# Antibody variants against a molybdopterin synthase subunit

The target is the molybdopterin synthase sulfur carrier subunit from Thermoactinomycetaceae.

Target sequence: MIRILCFAEIGEKLGNSISITAVENMTVSALRRELGRQYPECRELIETCMIAVNQEYAREETIIGTKDEVALIPPISGG

Starting Fv, numbered sequentially along each chain: VH: QVQLVQSGGGLVKPGGSLRLSCAASGFTIRKYTMSWIRQAPGKGLEWVSDIEAYFGRTEYADFVKGRLTISRDNVKNSMYLHMNSLRVEDTAVYYCARITSYSSVWGQGTLVTVSA VL: EIVMTQSPGTLSLSPGETATLSCRASQMVNYDILAWYQQRRGQAPRLLIYGASDLATDTPDRFRGSGSGTDFILTISRLEPEDFAVYYCQYSYDGRRTFGQGTKLEIK

Computed backbone of the complex, before any changes:
């Protein structure tokens, strides 16, 4: 299981802490895709969230494991 | 309705310069990674460049060699491809695109012809 | 550098038949960032399949993606006239995108 911290608007919609089933070599892209599958009403919001892994913003190709801290951070300003 | 409308392009001589424009409507361009993808006449798709959502990190295909530069103007909600030192092999239709994990939006394509 | 090689180059079939298109990576890749695009004549491309097997928005269910490792397949059942187009696989790695050379699906 990978635990995901959800902030601001995305936390209001998904809950502040959610979990998904880990798969081998799961990328940030795969995580975003799975979240969009589980929360289809929020797919667009999820697509626009920044994703942090261990407190650093990650690329879509970044590999995530069960020991990693993952956060969804929606845009707050300028938006 | 989400849409990308392209402008610019045309005929230039080798060594010339052009700026291609891609205007977004129906979404905020800053929030998405945006791409330029080109297609030479009768040939396949070739990725040119990406500009990442928010922080605007840029990536380029190796063939670009600093001659083409992607940029984004968040106030005008637009993306550009600045083309310099153009070569005959840069002749192609250039597409701007927003590609997400489940859908894509493409501009109509802009022809750039580089010919002596 | 990862190279995506598609085969066949051209596939000639009739409406109603099943098409099988191949995409091979030069080394093992994560299937979850492998995509397929369709381009009809005179049109911009469109995303068809993402994550090797998931249908993009508005993709008919007669399209099916499969594969992992180095070998990926796009299958199109019950071919319709609008399915005769060029198909590209695409992989993203290290912030870069790589397209295959394309497979042209043409009417016999």
């Amino acid at each position: 299981m990978i635990r995901i911290l959800c902030f601001a608007e995305i936390g209001e919609k998904l809950g502040n802490s959610i979990s998904i089933t880990a798969v081998e070599n799961m990328t940030v892209s795969a995580l975003r895709r799975e979240l969009g599958r589980q929360y289809p009403e929020c797919r667009e919001l999820i697509e626009t969230c920044m994703i942090a892994v261990n407190q650093e913003y990650a690329r879509e190709e970044t590999i995530i494991g069960t020991k990693d801290e993952v956060a969804l951070i929606p845009p707050i300003s300028g938006g | 309705q989400v849409q990308l409308v392209q402008s610019g392009g045309g005929l230039v001589k080798p060594g010339g310069s052009l700026r291609l424009s891609c205007a977004a409507s129906g979404f905020t361009i800053r929030k998405y990674t945006m791409s330029w993808i080109r297609q030479a006449p009768g040939k396949g798709l070739e990725w040119v460049s990406d500009i990442e959502a928010y922080f605007g990190r840029t990536e380029y295909a190796d063939f670009v060699k600093g001659r083409l530069t992607i940029s984004r103007d968040n106030v005008k909600n637009s993306m550009y491809l600045h083309m310099n030192s153009l070569r005959v092999e840069d002749t192609a239709v250039y597409y701007c695109a927003r590609i997400t994990s489940y859908s894509s939006v493409w501009g109509q394509g802009t022809l750039v012809t580089v010919s002596a | 550098e990862i190279v995506m090689t598609q085969s066949p180059g051209t596939l000639s079939l009739s409406p109603g038949e099943t098409a099988t298109l191949s995409c091979r990576a030069s080394q093992m890749v994560n299937y979850d960032i492998l995509a397929w695009y369709q381009q009809r004549r005179g049109q911009a491309p469109r995303l068809l399949i993402y994550g090797a097997s998931d249908l993009a928005t508005d993709t008919p269910d007669r399209f099916r993606g499969s594969g992992s490792g180095t070998d990926f397949i796009l299958t199109i059942s019950r071919l319709e006239p609008e399915d005769f187009a060029v198909y590209y696989c695409q992989y993203s790695y290290d912030g870069r995108r790589t397209f295959g050379q394309g497979t042209k699906l043409e009417i016999k």

All structures and binding effects described here are computed, not measured.

## 1. Heavy S101A + light D32G

Heavy Ser101 in CDR-H3 hydrogen-bonds to target Glu47, while light Asp32 in CDR-L1 contacts target Thr27, Ala30 and Arg33. In the prediction, the variant comes out far behind the starting design, which remains the reference. No reliable pose emerges, possibly because both mutations remove hydrogen-bonding side chains.

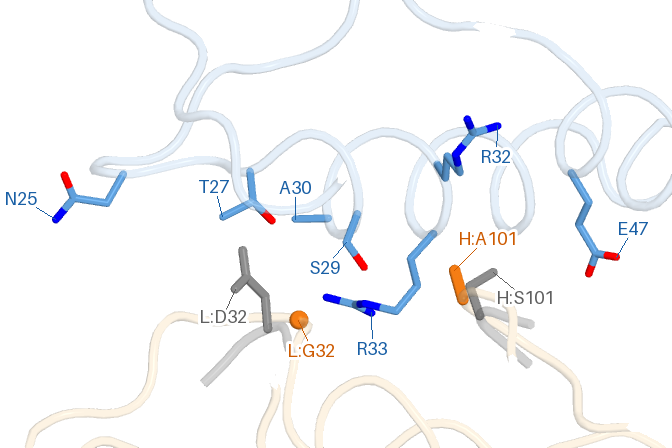
Light D32G and heavy S101A (old side chains gray, new orange) with target Thr27, Arg33 and Glu47 (blue). In every panel, a dashed line is a polar contact in that particular model; the text goes by what most predictions agree on, which may be fewer bonds.

## 2. Light D54T + light S92K

Light Asp54 in CDR-L2 forms salt bridges with target Arg33 and Arg37; light Ser92 in CDR-L3 grazes target Glu61. The pair is predicted to destabilize the complex greatly. The binding mode is uncertain, but removing an acid beside these arginines may contribute.

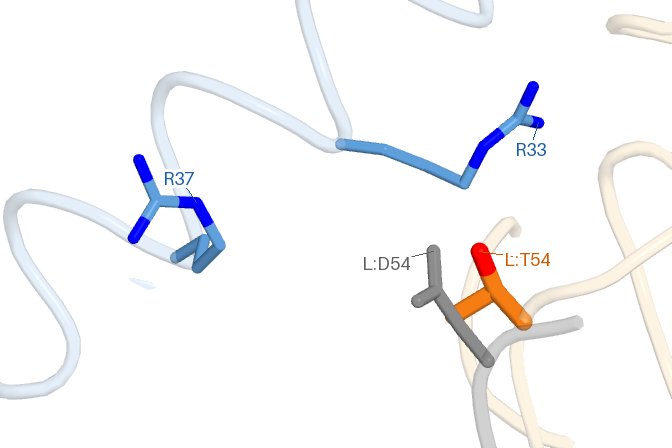
Light D54T with target Arg33 and Arg37.

## 3. Heavy F55R + light D32S

Heavy Phe55 in CDR-H2 rests against target Met50 and Tyr57, and light Asp32 meets target Thr27, Ala30 and Arg33. This variant comes out behind in the prediction. Heavy Arg55 retains only target Tyr57, and light Ser32 keeps the hydrogen bonds without the packing. Reduced packing may be responsible, along with a lost salt bridge from light Asp54 to target Arg37.

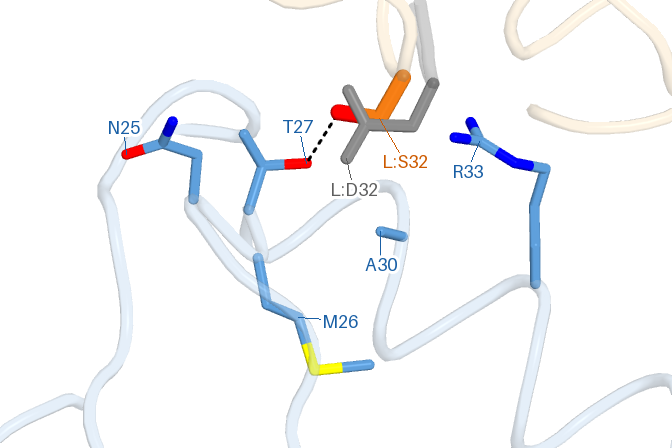
Light D32S with target Thr27, Ala30 and Arg33.

## 4. Heavy Y32N + heavy Y102E

Heavy Tyr32 in CDR-H1 contacts target Glu44 and Thr48; heavy Tyr102 in CDR-H3 lies against target Arg43 and Glu47. A large destabilization is predicted, with no dependable pose. Losing both rings and adding an acid near target Glu47 are plausible causes.

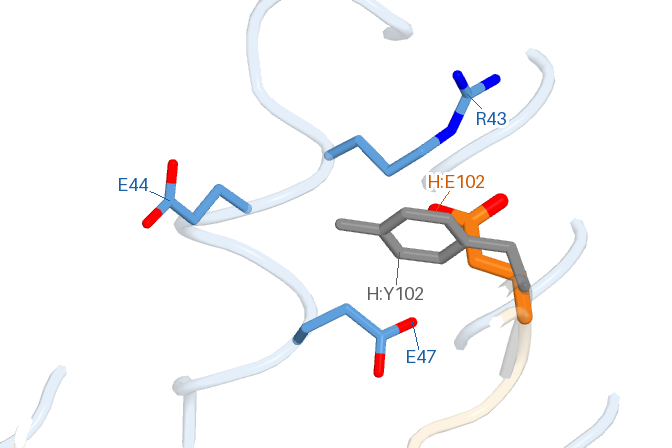
Heavy Y102E with target Arg43, Glu44 and Glu47.

## 5. Heavy S101N + light I33E

Heavy Ser101 bonds to target Glu47, while light Ile33 in CDR-L1 only brushes target Thr27, Ser29 and Glu61. The variant comes out ahead in the prediction and becomes the reference. Heavy Asn101 hydrogen-bonds to target Ser29, Arg33 and Glu47; light Glu33 bonds to target Thr27 and forms a salt bridge with Arg33. Polar groups may suit this charged patch, though neither mutation can be credited alone.

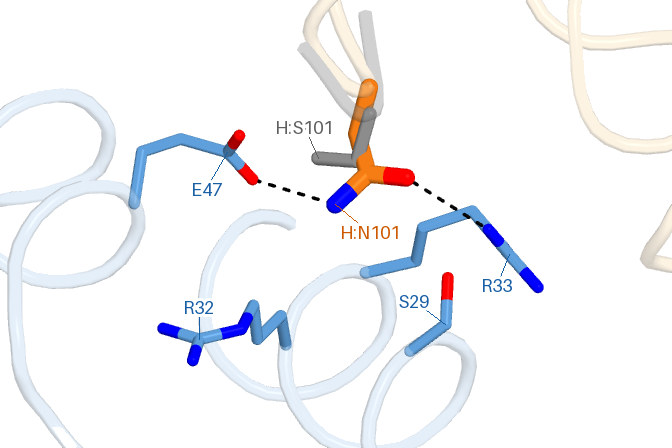
Heavy S101N with target Ser29, Arg33 and Glu47.

## 6. Heavy Y32N + heavy R57E

Heavy Tyr32 leans on target Thr48, and heavy Arg57 in CDR-H2 lies against target Arg59 despite their like charges. The prediction puts this variant far behind. Heavy Asn32 makes no lasting contact and heavy Glu57 hardly reaches target Arg59, so packing appears to be lost without a salt bridge there in return.

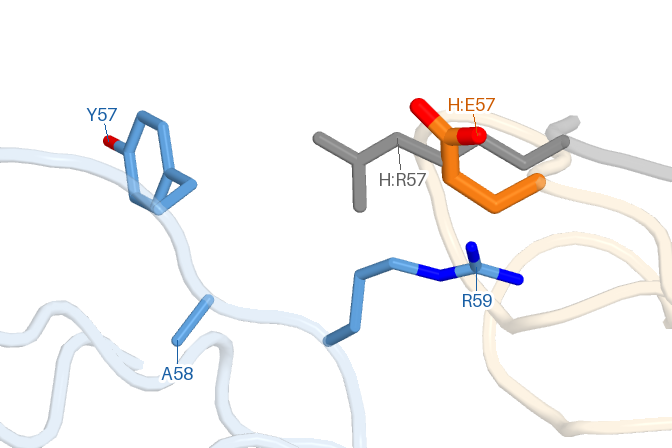
Heavy R57E with target Tyr57 and Arg59.

## 7. Heavy Y102H + light D32I

Heavy Tyr102 touches target Arg43 and Glu47 and bonds to the Arg32 backbone. Light Asp32 touches target Ala30 and pairs with Arg33. These mutations are predicted to destabilize the complex severely. Without a reliable pose, the loss cannot be traced to either site.

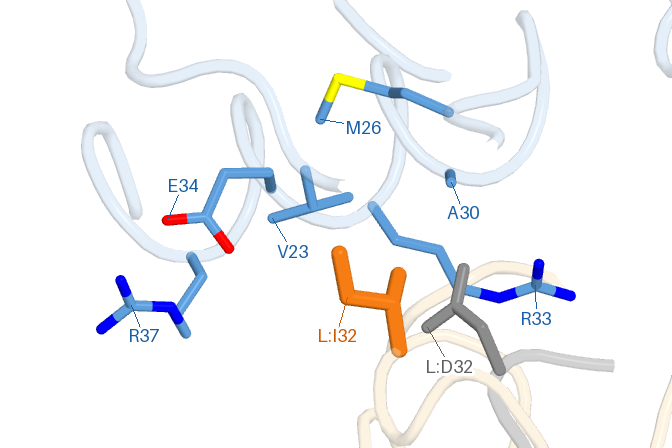
Light D32I with target Val23, Met26, Ala30 and Arg33.

## 8. Heavy R57M + light E33D

Heavy Arg57 contacts target Arg59, and light Glu33 engages target Thr27 and Arg33. The variant comes out about level in the prediction and is not kept. Heavy Met57 preserves the packing, while light Asp33 keeps the salt bridge but drops the bond to target Thr27. A long side chain may matter more than charge at heavy position 57.

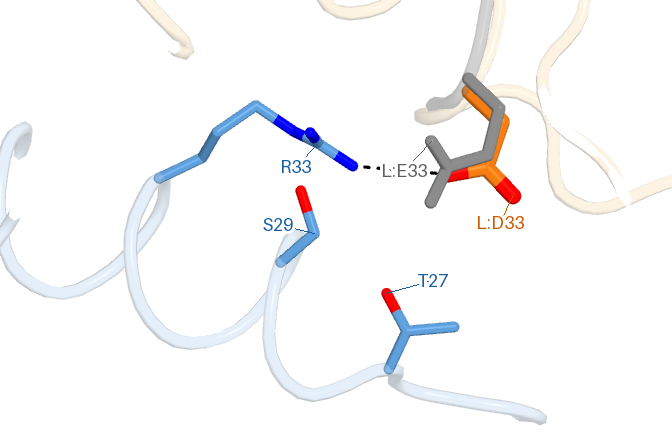
Light E33D with target Thr27, Ser29 and Arg33.

## 9. Heavy K31G + heavy N101S

Heavy Lys31 in CDR-H1 lies across target Thr48 and Pro75; heavy Asn101 bonds to target Ser29, Arg33 and Glu47. The pair falls far behind in the prediction. Heavy Gly31 scarcely meets the target, and heavy Ser101 hydrogen-bonds only to target Glu47. The packing lost with the lysine is a possible cause.

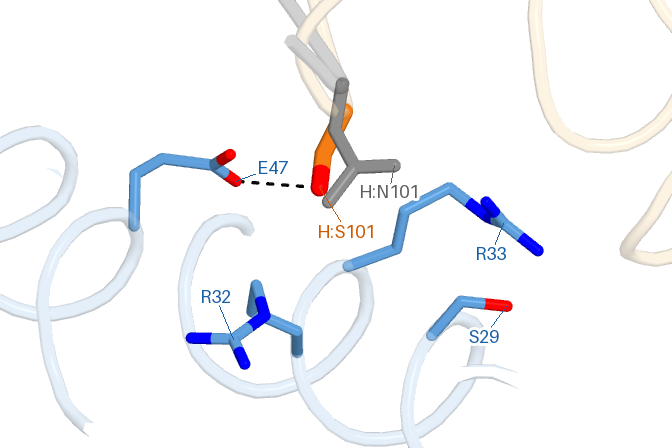
Heavy N101S with target Ser29, Arg33 and Glu47.

## 10. Heavy Y54S + heavy Y102H

Heavy Tyr54 in CDR-H2 covers target Thr48, Met50 and Pro75 and bonds to the Thr48 backbone. Heavy Tyr102 contacts target Arg32, Arg43 and Glu47. Strong destabilization is predicted. The antibody cannot be placed with confidence, perhaps because smaller residues cannot fill the space of the tyrosines.

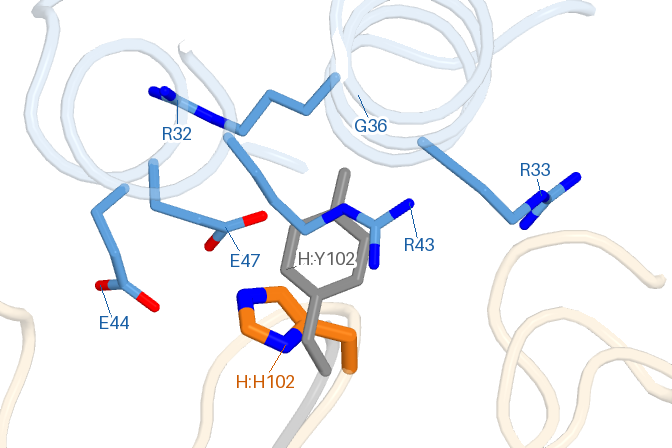
Heavy Y102H with target Arg32, Arg43 and Glu47.

## 11. Light E33P + light T57G

Light Glu33 interacts with target Thr27 and Arg33, while light Thr57 in CDR-L2 skims target Arg43. Predicted stability is essentially unchanged, and the reference stays. Neither new residue holds a target contact, which suggests that the light Glu33 salt bridge is dispensable.

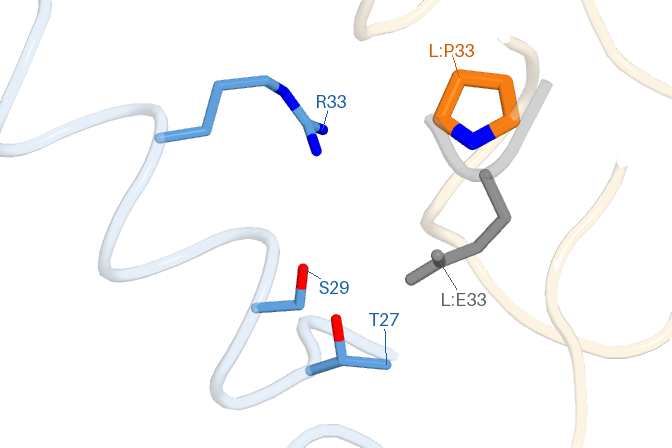
Light E33P with target Thr27, Ser29 and Arg33.

## 12. Heavy K31Q + heavy Y102K

Heavy Lys31 rests on target Thr48 and Pro75, and heavy Tyr102 meets target Arg32, Arg43 and Glu47. The variant comes out far behind in the prediction. Its pose is unresolved, but exchanging a ring for a positive charge among target arginines is probably unfavorable.

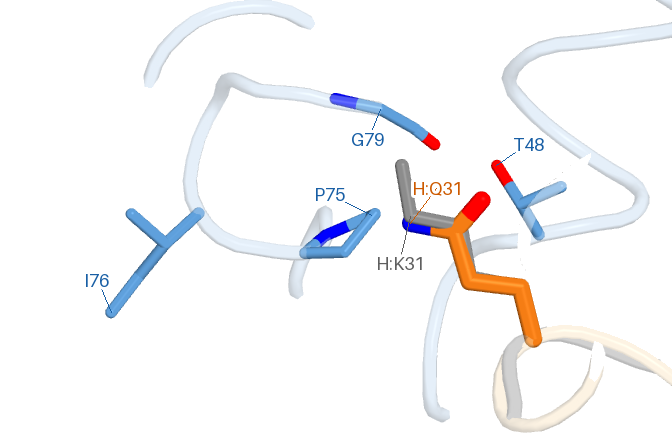
Heavy K31Q, overlaid on the reference pose, with target Thr48, Pro75 and Gly79.

## 13. Heavy Y102R + light D32E

Heavy Tyr102 sits among target Arg32, Arg43 and Glu47; light Asp32 contacts target Ala30 and Arg33. The complex is predicted to be greatly destabilized, and no trustworthy pose results. Since light Glu32 conserves the charge, suspicion falls on losing the tyrosine, although the longer acid could also fit poorly.

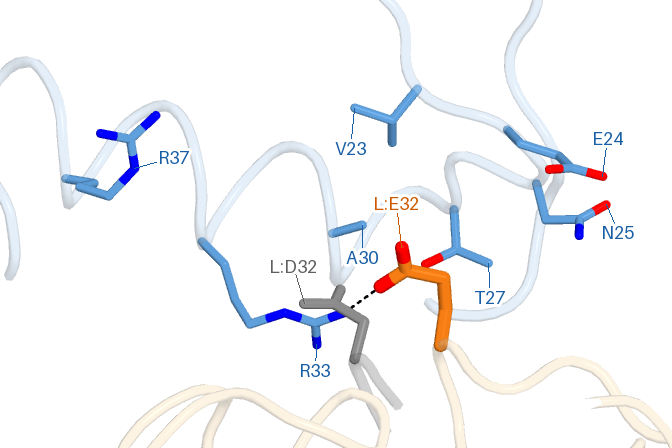
Light D32E with target Thr27, Ala30 and Arg33.

## 14. Heavy T28E + heavy Y32N

In CDR-H1, heavy Thr28 has no persistent target contact, whereas heavy Tyr32 presses against target Thr48. The prediction places the variant behind. Heavy Glu28 also finds no partner, heavy Asn32 only grazes target Thr48, and heavy Glu59 loses its salt bridge to target Arg59. The missing ring is the likelier cause.

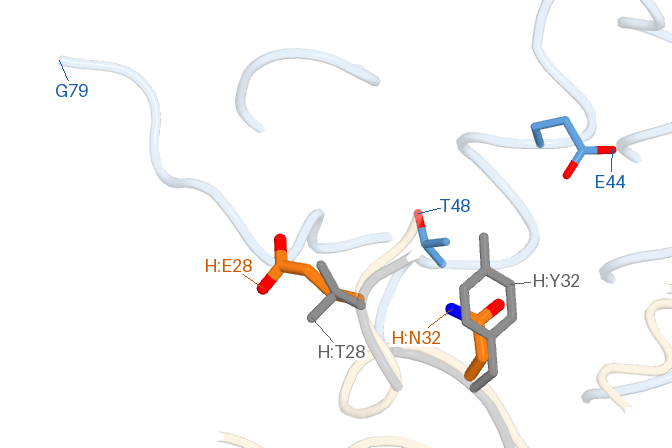
Heavy T28E and Y32N with target Glu44, Thr48 and Gly79.

## 15. Heavy K31R + heavy N101S

Heavy Lys31 touches target Thr48 and Pro75, and heavy Asn101 bonds to target Ser29, Arg33 and Glu47. The pair is predicted to stabilize the complex, and both mutations enter the reference. Heavy Arg31 keeps the lysine's packing partners, heavy Ser101 still bonds to target Glu47, and heavy Arg57 gains a salt bridge to target Glu61. Variant 9 differs only at heavy position 31, so arginine is clearly preferred to glycine, probably for its packing. Its own contacts do not explain any advantage over lysine.

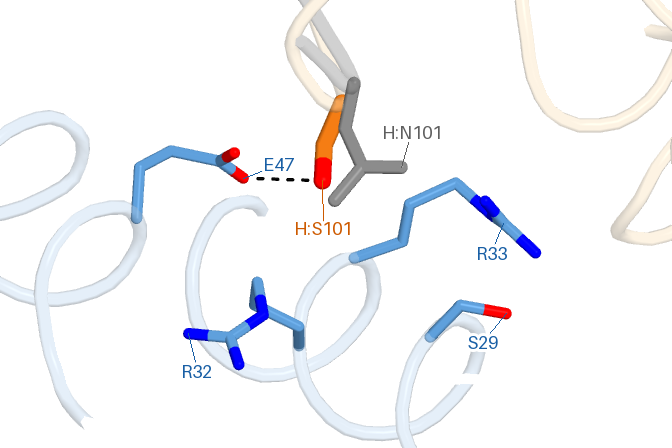
Heavy N101S with target Ser29, Arg33 and Glu47.

## 16. Light D54T + light D94N

Light Asp54 forms a salt bridge with target Arg37, while light Asp94 in CDR-L3 lies near the similarly charged target Glu61. This variant comes out behind in the prediction. Light Thr54 offers target Arg37 only a hydrogen bond, and light Asn94 hardly touches target Glu61. The lost salt bridge seems to outweigh any relief of repulsion.

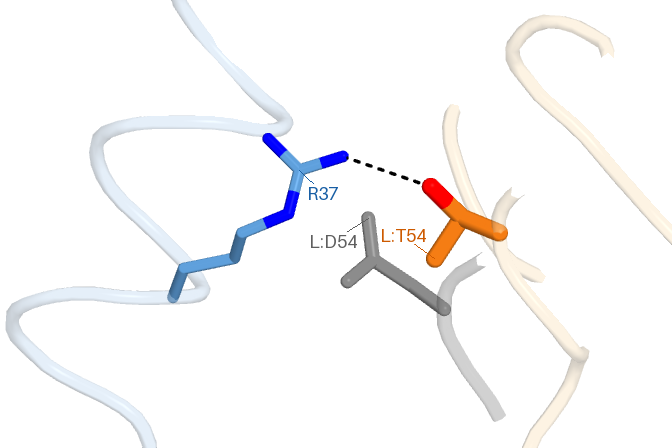
Light D54T with target Arg37.

## 17. Heavy F55I + light D32F

Heavy Phe55 lies against target Tyr57; light Asp32 touches target Ala30 and makes a backbone hydrogen bond with Arg33. The variant comes out far ahead in the prediction and becomes the reference. Light Phe32 spreads over target Val23, Asn25, Met26 and Ala30. Heavy Ile55 only brushes target Tyr57, while heavy Glu52 and Glu59 regain salt bridges to target Arg59. Burying a largely nonpolar patch under the new ring probably helps, though the CDR-H2 change may contribute too.

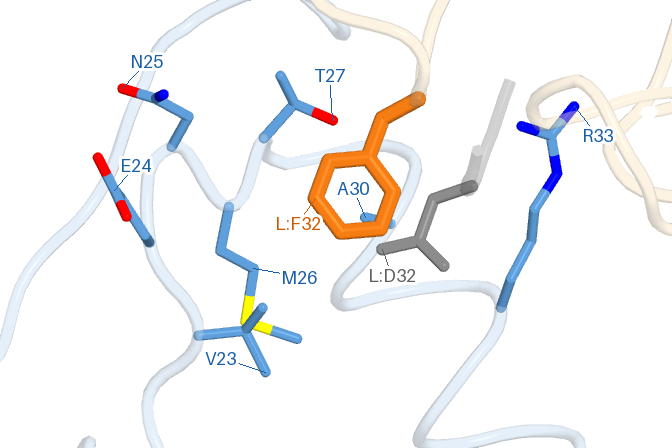
Light D32F with target Val23, Asn25, Met26 and Ala30.

## 18. Heavy R31K + light F32S

Heavy Arg31 rests on target Thr48 and Pro75, and light Phe32 covers target Val23, Asn25, Met26 and Ala30. The mutations are predicted to destabilize the complex greatly. Heavy Lys31 keeps the packing and adds target Gly79, whereas light Ser32 trades the nonpolar patch for hydrogen bonds to target Thr27 and Arg33. That trade likely accounts for much of the loss.

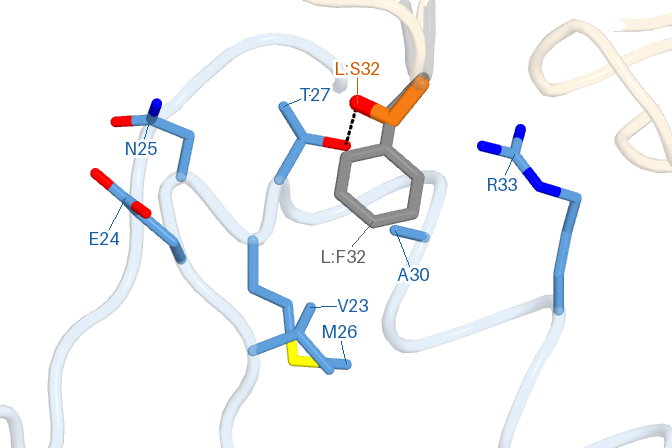
Light F32S with target Val23, Met26, Thr27 and Arg33.

## What the predictions favor

Variant 17 is the best design overall and comes out far ahead of the start in the prediction. It carries heavy K31R + F55I and light D32F + I33E, with heavy position 101 back at serine.

Final design: VH: QVQLVQSGGGLVKPGGSLRLSCAASGFTIRRYTMSWIRQAPGKGLEWVSDIEAYIGRTEYADFVKGRLTISRDNVKNSMYLHMNSLRVEDTAVYYCARITSYSSVWGQGTLVTVSA VL: EIVMTQSPGTLSLSPGETATLSCRASQMVNYFELAWYQQRRGQAPRLLIYGASDLATDTPDRFRGSGSGTDFILTISRLEPEDFAVYYCQYSYDGRRTFGQGTKLEIK

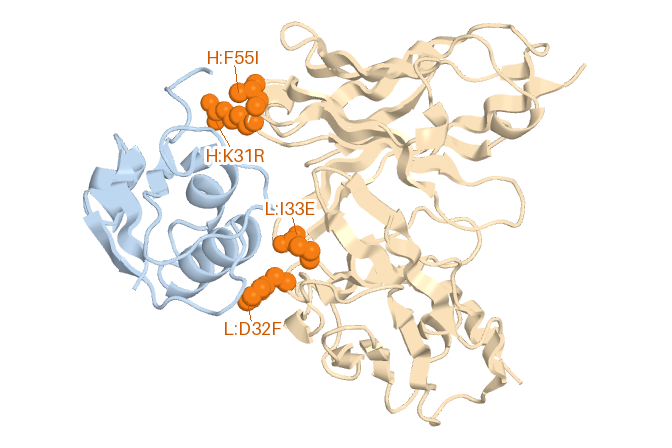
The final complex, with the target pale blue, the binder pale orange and side chains that differ from the start as orange spheres.

The predictions favor aromatic packing flanked by acids that meet the target's arginines, although paired mutations make most single-site preferences inferences. The favored rings are light Phe32 on the patch around target Val23 and Met26, heavy Tyr102 against target Arg33 and Arg43, and heavy Tyr32 and Tyr54 around target Thr48. Heavy position 31 suits a long side chain such as arginine across target Thr48 and Pro75.

Among polar contacts, the models favor serine or asparagine at heavy position 101 to bond with target Glu47, and they pair heavy Glu52 and Glu59 with target Arg59. Light Asp54 appears worth keeping, although its salt bridges are absent from the final model. Light position 33 is more tolerant, and heavy position 55 need not be aromatic.

The predictions argue against replacing the heavy-chain interface tyrosines, shrinking heavy position 31 to glycine, or putting a small residue at light position 32. They also give no support to removing a like-charge contact at the cost of existing packing or salt bridges.